The target is a plasmid stabilization system protein.

Target sequence: MRVRLLDQAKNDLVALGQYYRDVGGDVLARKMVARIKTPVLSLKDNPDIAPSYELAPGIRRLVVAKGAFLVFYRVRVDVEVLHIRRAARDSATGDELGQIATKE

Starting nanobody (VHH), numbered sequentially along the chain: QVQLVESGGGLVQAGGSLRLSCAASGFTGPPQDHAWFRRAPGKEREFVAAIMDDRSGTFYTDSVKGRFTISRDHAKNTVSLQMNSLRPEDTAVYYCAADVWTGGNGEDYSKIYWGQGTRVTVSA

Modelled complex:
């Protein structure tokens, strides 16, 4: 069983990496991308770790990087990653990545 | 105040078509994910269709695949459900749902809003 990023998820990850590079340089970008990639790659070993997404049964939603990002995936022959999004936050609770990304 | 308002329900004969619409108002920005659920008399609410962002994909429960199409209209900021080849088993109240990714107090990573529902009756 492999982990495959579908086209939208690839574009999402590229955009996230670019955002952090613009905010804090290459070291920050590599760190943040790794905090997403590591748990995503681990899905090959535990594909059922995340619960089903309520609005799209059959799609699972994994929370990664201390709640900073959401990974949407489904389990077929391979694990197919559909989307990678920032969690929308309007408070400081539980998200040091949001602090890094938006700190002024 | 946030609202989802469904419209387009009604009575239709088997084999007919209906188009449901869901209008969102009061949101700071448009919700990212939308879904339709339905509740038949005496049954639990069940998933019908979802659209995750315009380019992310659509998902359907097996019994409606090929007959129902969920879509998003950017110009009208609405989500629609085109229902073709309707069957008596499709008789239900149809609910629009939207997920807005908000961080409130605590660690809630989503907030789901529901409409009041629109009734669809399919007669034999």
């Amino acid at each position: 069983m492999r982990v495959r990023l579908l086209d939208q998820a690839k574009n999402d990850l590229v955009a996230l990496g670019q955002y952090y590079r613009d905010v804090g340089g290459d070291v920050l970008a590599r760190k943040m991308v790794a905090r997403i990639k590591t748990p995503v790659l681990s899905l090959k070993d535990n594909p059922d770790i995340a619960p089903s997404y309520e609005l799209a049964p059959g799609i699972r939603r994994l929370v990664v990087a201390k709640g900073a990002f959401l990974v949407f995936y489904r389990v077929r022959v391979d694990v197919e990653v559909l989307h990678i999004r920032r969690a929308a936050r309007d408070s400081a609770t539980g998200d040091e990545l949001g602090q890094i990304a938006t700190k002024e | 105040q946030v609202q989802l308002v469904e419209s387009g329900g009604g009575l239709v004969q088997a084999g007919g078509s209906l188009r449901l619409s869901c209008a969102a108002s009061g949101f700071t920005g448009p919700p990212q994910d939308h879904a339709w659920f339905r509740r038949a008399p005496g049954k639990e609410r069940e998933f019908v269709a979802a659209i995750m962002d315009d380019r992310s994909g659509t998902f359907y429960t097996d019994s409606v695949k090929g007959r129902f199409t969920i879509s998003r209209d950017h110009a009208k900021n609405t989500v629609s459900l085109q229902m073709n080849s309707l069957r008596p088993e499709d008789t239900a109240v149809y609910y629009c749902a939207a997920d807005v990714w908000t961080g409130g107090n605590g660690e809630d990573y989503s907030k789901i809003y529901w409409g009041q529902g629109t009734r669809v009756t399919v007669s034999a």

Every structure described here, and every gain, loss or lack of change in binding, is computed rather than measured.

## Candidate 1: D108I

The starting nanobody serves as the first template. D108I replaces a CDR3 aspartate that has no stable contact with the target. Predicted binding is essentially unchanged, and the swap is not kept. The isoleucine rests against target G67, but a glycine probably offers too little surface for this contact to matter.

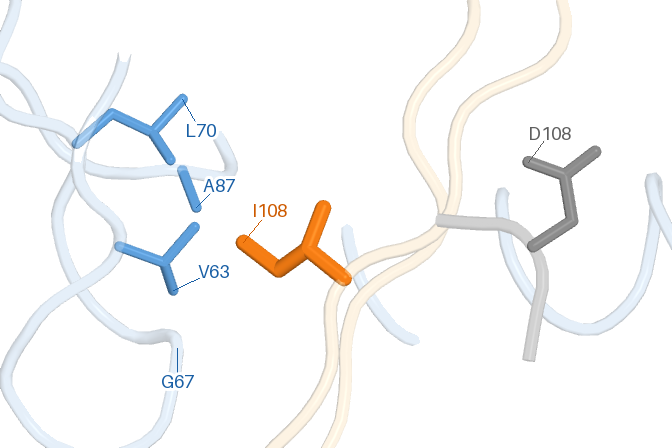
D108I near target V63, G67, L70 and A87, with the old binder laid onto the new pose, the old side chain in gray, the new one in orange and target residues in blue. Only one of the repeated predictions is pictured each time, with dashes for its possible hydrogen bonds; the text counts only contacts that most of the models share.

## Candidate 2: G103M

G103M adds a long, flexible side chain at a CDR3 glycine that makes no lasting contact. The candidate is predicted to bind about as well as the template, which stays in place. The methionine finds no steady partner either, and the hydrogen bond from binder S110 to target R61 disappears at no evident cost.

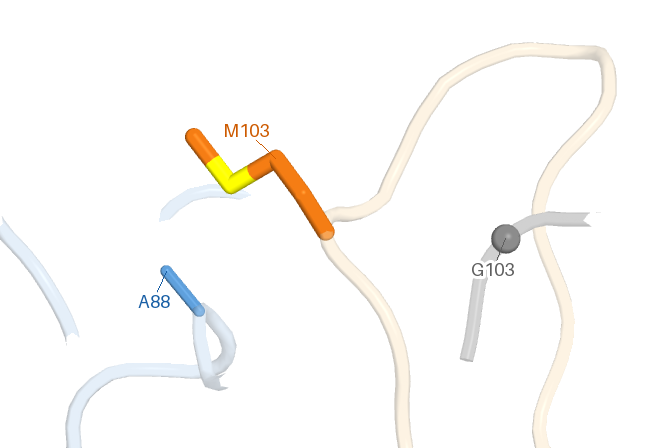
G103M and target A88, with the old binder laid onto the new pose.

## Candidate 3: R55Y

In CDR2, R55Y replaces an arginine that only grazes target Q8. The result is a better predicted binder and becomes the template. The tyrosine lies against target Q8, L82 and H83, although binder S110 loses its hydrogen bond to target R61. An aromatic ring plausibly covers this patch of helix and strand better than a flexible, charged chain does.

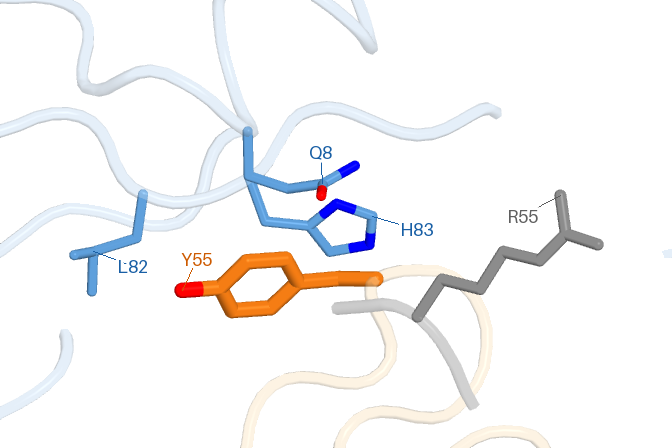
R55Y with target Q8, L82 and H83, the old binder superimposed on the new pose.

## Candidate 4: W101L

W101L shrinks a CDR3 tryptophan that sits against target R61 and L70. The swap is predicted to diminish binding and is dropped. The variant cannot be placed reliably on the target, so its contacts are unknown. Leucine is hydrophobic too, but it probably cannot match the broad indole face in covering both an arginine and a leucine.

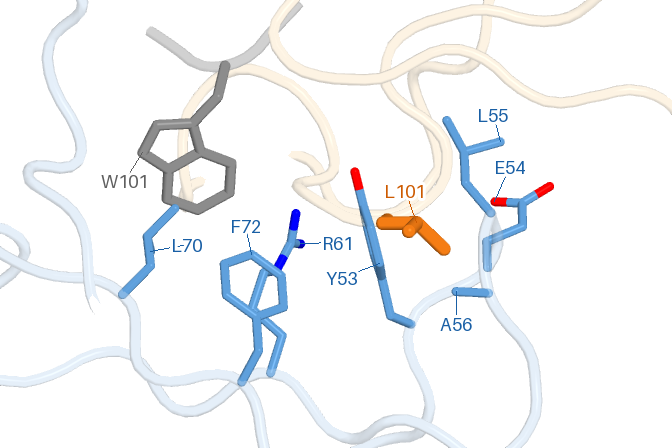
W101L laid onto the earlier design's pose, among target residues including Y53, L55, R61 and L70.

## Candidate 5: S56G

S56G removes the side chain of a CDR2 serine with no consistent target contact. This candidate is predicted to bind more tightly, so the template now carries R55Y+S56G. The glycine itself only brushes target H83, but nearby binder D53 gains a hydrogen bond to H83 and packs against both H83 and R85. The benefit therefore seems indirect: glycine permits backbone angles that may let the loop bring its aspartate closer to the target strand.

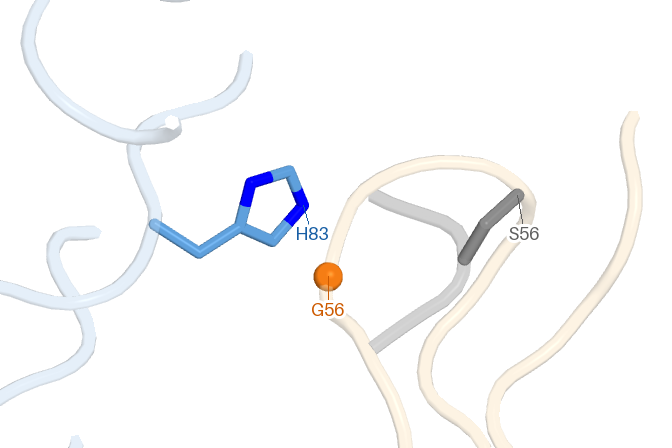
S56G beside target H83, with the old binder laid onto the new pose.

## Candidate 6: Q32D

Q32D puts a negative charge in CDR1, where the glutamine leans on target R89. It gives a poorer predicted binder, and Q32 is retained. The aspartate does form a salt bridge with R89, in place of the earlier packing. That charge pair may not repay the lost contact of the longer side chain and the cost of stripping water from a carboxylate.

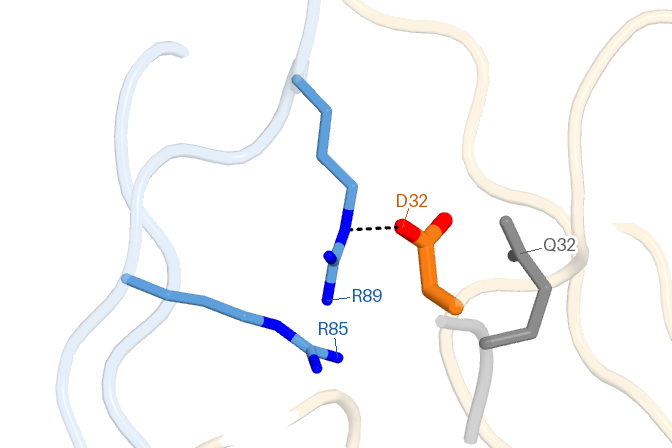
Q32D with target R85 and R89.

## Candidate 7: G57F

G57F places an aromatic ring on a CDR2 glycine that has no regular partner on the target. The candidate is predicted to bind more weakly and is set aside. The ring meets target L82 and H83, and binder D54 gains a salt bridge to target R89, but binder D53 loses its salt bridge to target R85. The added bulk probably rearranges the loop, giving up an interaction worth more than those it creates.

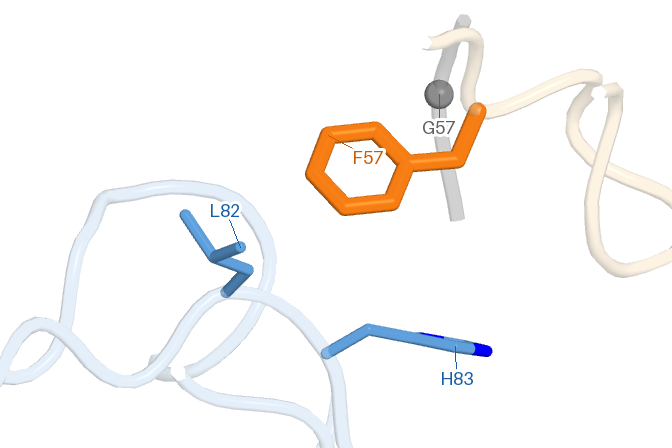
G57F next to target L82 and H83.

## Candidate 8: N105G

N105G trims a CDR3 asparagine that does not steadily engage the target. Predicted binding stays level, and the template is unchanged. The glycine makes no stable contact either, which suggests that extra backbone freedom is of little use in this part of the loop.

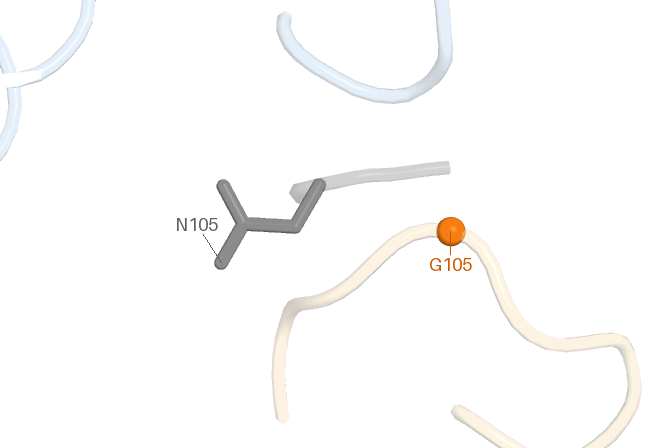
N105G with the old binder laid onto the new pose and no target residue close enough to be drawn.

## Candidate 9: I112H

Late in CDR3, I112H replaces an isoleucine that rests on target E54 and L55. This swap is predicted to diminish binding, so I112 stays. The histidine still touches E54 and adds a hydrogen bond to it, but no longer packs against L55. Nonpolar contact with that leucine appears to be worth more than the new polar bond.

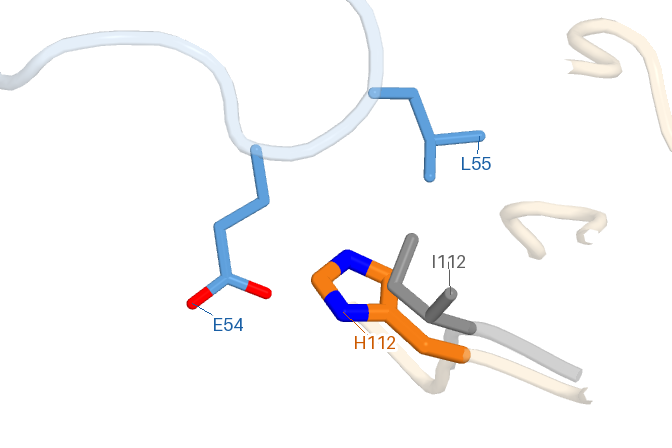
I112H with target E54 and L55.

## Candidate 10: W101L

W101L is now made in the R55Y+S56G template, where the CDR3 tryptophan contacts target L70 and A87. The candidate is a far poorer predicted binder and is discarded. Once more, no dependable bound arrangement emerges. A loss in both backgrounds supports the inference that this site needs the size or flat shape of the ring as well as hydrophobicity.

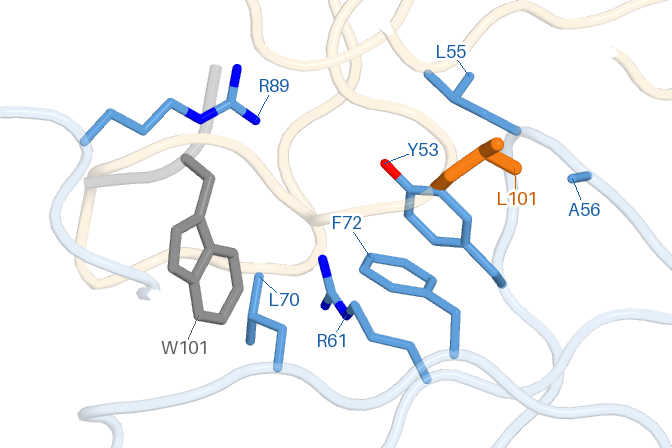
W101L laid onto the earlier design's pose, with target residues including R61, L70, F72 and R89.

## Candidate 11: N105Q

N105Q lengthens by one methylene the CDR3 amide side chain that has no stable hold on the target. There is no appreciable change in predicted binding, and the swap is not carried forward. Glutamine also lacks a steady partner. With asparagine, glycine and glutamine faring alike, this position seems to contribute little.

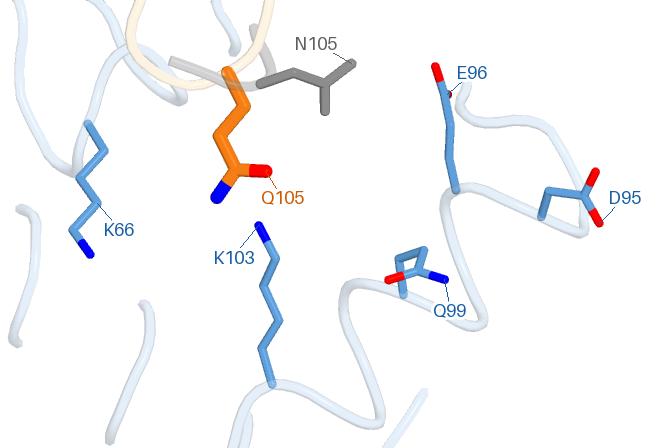
N105Q with target K66, D95, E96, Q99 and K103.

## Candidate 12: M52I

M52I exchanges a CDR2 methionine that lies against target Y53 and F72 for a branched side chain. The swap is predicted to boost binding, and the template becomes M52I+R55Y+S56G. Isoleucine touches the same aromatic residues, so the contacts alone do not explain the gain. One possibility is that a stiffer side chain of similar volume fills the site while giving up less freedom of motion.

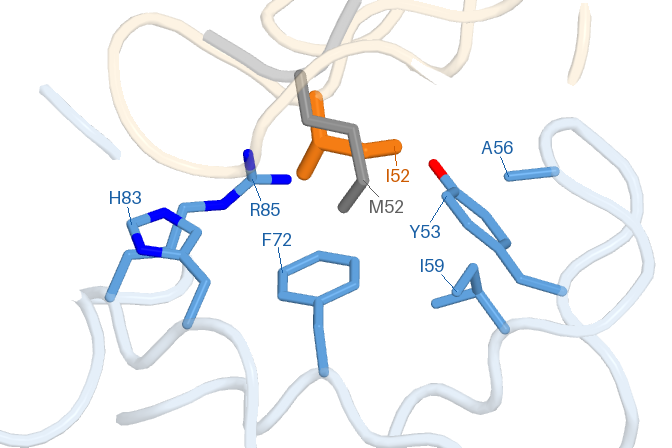
M52I among target Y53, A56, I59, F72, H83 and R85.

## Candidate 13: G57F

G57F is applied to the updated template, whose CDR2 glycine still has no lasting target contact. The candidate is predicted to bind much more weakly, and the glycine is kept. The phenylalanine reaches target Q8, L82 and H83, but the nanobody shifts on the target, separating binder Y55 from target Q8 and binder W101 from target R61. The ring seems to compete with Y55 for the same patch, with effects that extend to CDR3.

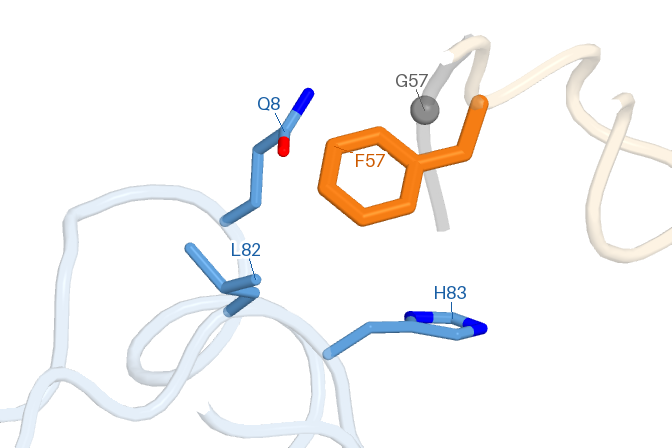
G57F with target Q8, L82 and H83.

## Candidate 14: D108I

D108I returns in a template where the CDR3 aspartate makes glancing contact with target V63. It yields an equivalent predicted binder, and the template stands. The isoleucine again settles on target G67, while binder S110 loses its hydrogen bond to target R61. These changes may offset each other, or both may be minor.

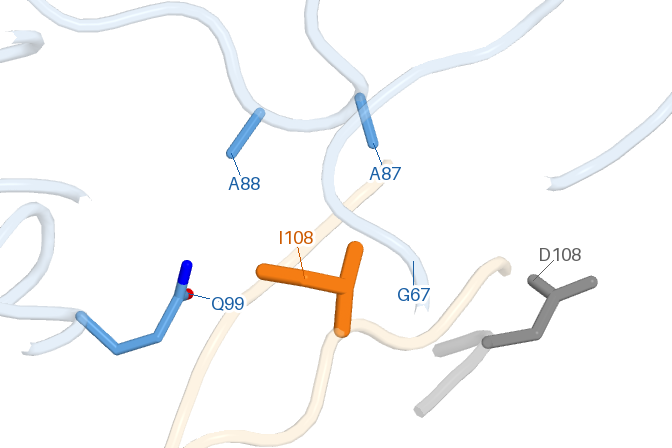
D108I near target G67, A87, A88 and Q99, with the old binder superimposed on the new pose.

## Candidate 15: G103I

G103I introduces a branched side chain at a CDR3 glycine that now just skims target A88. The swap is predicted to diminish binding sharply and is rejected. The variant's placement is too uncertain to read contacts from. Since methionine is tolerated here in the starting design, the cause may be isoleucine's branching next to the backbone, or a closer approach of the loop to the target in this template.

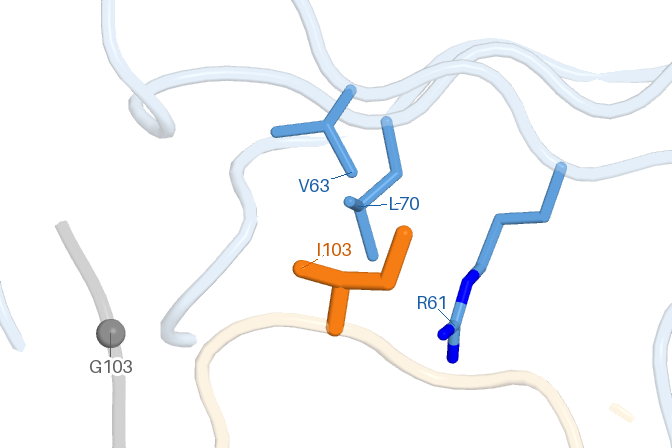
G103I laid onto the earlier design's pose, with target R61, V63 and L70.

## Candidate 16: D33L

D33L replaces a CDR1 aspartate that packs against target Y53, hydrogen-bonds to it and forms a salt bridge with target R85. The result is a much poorer predicted binder, and D33 remains. No trustworthy pose is found for the variant. Leucine has roughly the shape of aspartate but can make neither polar interaction, so the carboxylate is probably an anchor of the interface.

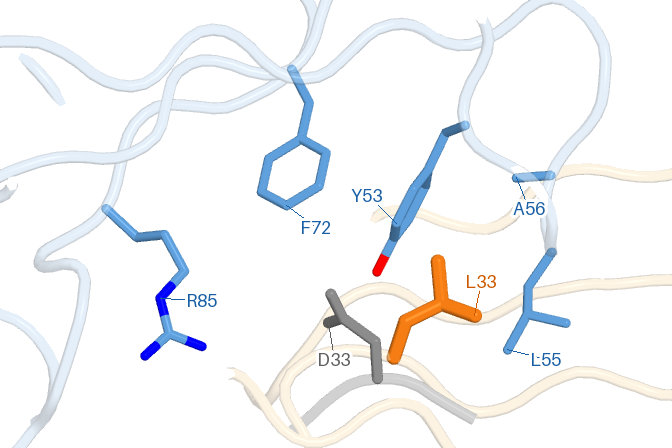
D33L with target Y53, L55, A56, F72 and R85.

## Candidate 17: D53L

D53L alters the CDR2 aspartate that lies against target H83 and R85, with a hydrogen bond to the former and a salt bridge to the latter. This candidate is predicted to bind far more weakly and is not adopted. The leucine keeps only the packing against H83. Together with D33L, this suggests that target R85 is best met by negative charge from both CDR1 and CDR2.

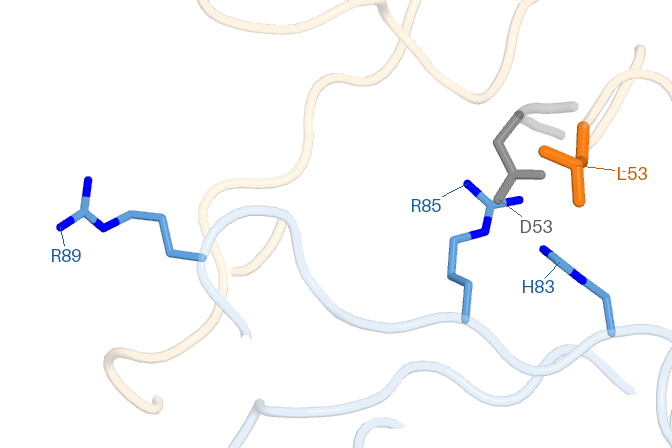
D53L beside target H83, R85 and R89.

## Candidate 18: I52V

I52V takes one carbon from the CDR2 isoleucine that contacts target Y53 and F72. The variant is a poorer predicted binder, so isoleucine stays. Valine keeps F72 and gains a backbone hydrogen bond to target R85, but no longer reaches Y53.

Elsewhere, binder D33 gains a salt bridge to target R61, and binder F37 and F47 pick up target P57 and L55, respectively. Meanwhile, target R85 loses its packing with binder Q32 and its salt bridge with binder D53, and binder A50 leaves target A56. Valine is probably too short to span the aromatic site as methionine and isoleucine do, and the interface resettles less favorably around it.

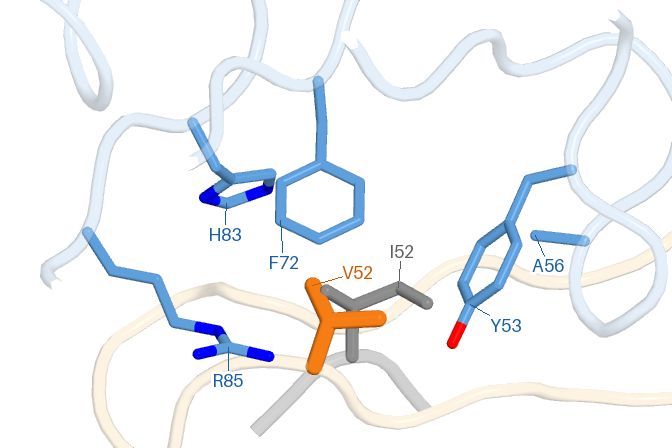
I52V among target Y53, A56, F72, H83 and R85.

## The final design and what the target favors

The best design overall is candidate 12, which carries M52I+R55Y+S56G, all in CDR2. It is a far better predicted binder than the starting nanobody, although confidence in its modelled interface is only moderate.

Final sequence: QVQLVESGGGLVQAGGSLRLSCAASGFTGPPQDHAWFRRAPGKEREFVAAIIDDYGGTFYTDSVKGRFTISRDHAKNTVSLQMNSLRPEDTAVYYCAADVWTGGNGEDYSKIYWGQGTRVTVSA

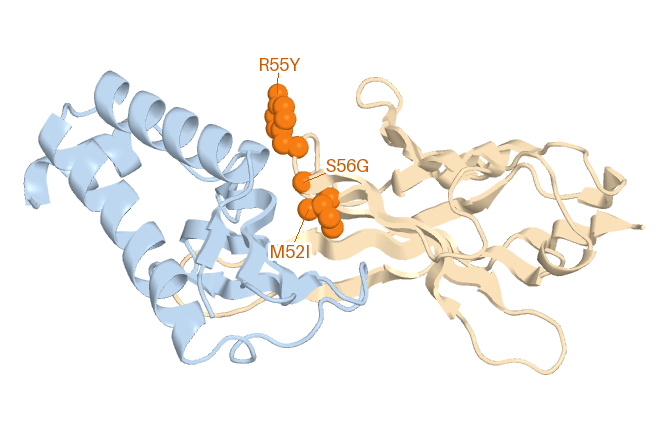
The whole final complex, with the target in pale blue, the binder in pale orange and the side chains changed by M52I+R55Y+S56G as orange spheres.

The predictions favor a binder that combines well-placed acidic groups with closely fitted nonpolar ones. Aspartates at binder positions 33 and 53 both pair with target R85, and they hydrogen-bond to target Y53 and H83, respectively. Against target Y53 and F72, position 52 does best with isoleucine among the residues tried. Tryptophan at 101 covers target R61, V63 and L70, and isoleucine at 112 covers target E54 and L55. Tyrosine at 55 reaches target Q8, while glycines at 56 and 57 appear to help CDR2 present its aspartate.

Other contacts in the final model are untested by swaps. Binder A35, F37, F47 and A50 line the target loop from L55 to P57, and binder F59 meets target I59 and L82. Binder D99 links target Y53 and R61, and binder G106 forms a backbone hydrogen bond with target K66.

The predictions disfavor leucine in place of binder D33, D53 or W101, a shorter side chain at 52, a bulky ring at 57 and isoleucine at 103, while the swaps tried at 105 and 108 make little difference. They also disfavor trading established packing for a new salt bridge or hydrogen bond, as at 32 and 112. On this target, they favor keeping the nonpolar surface around Y53, L55 and F72 covered and the aspartates around R85 in place.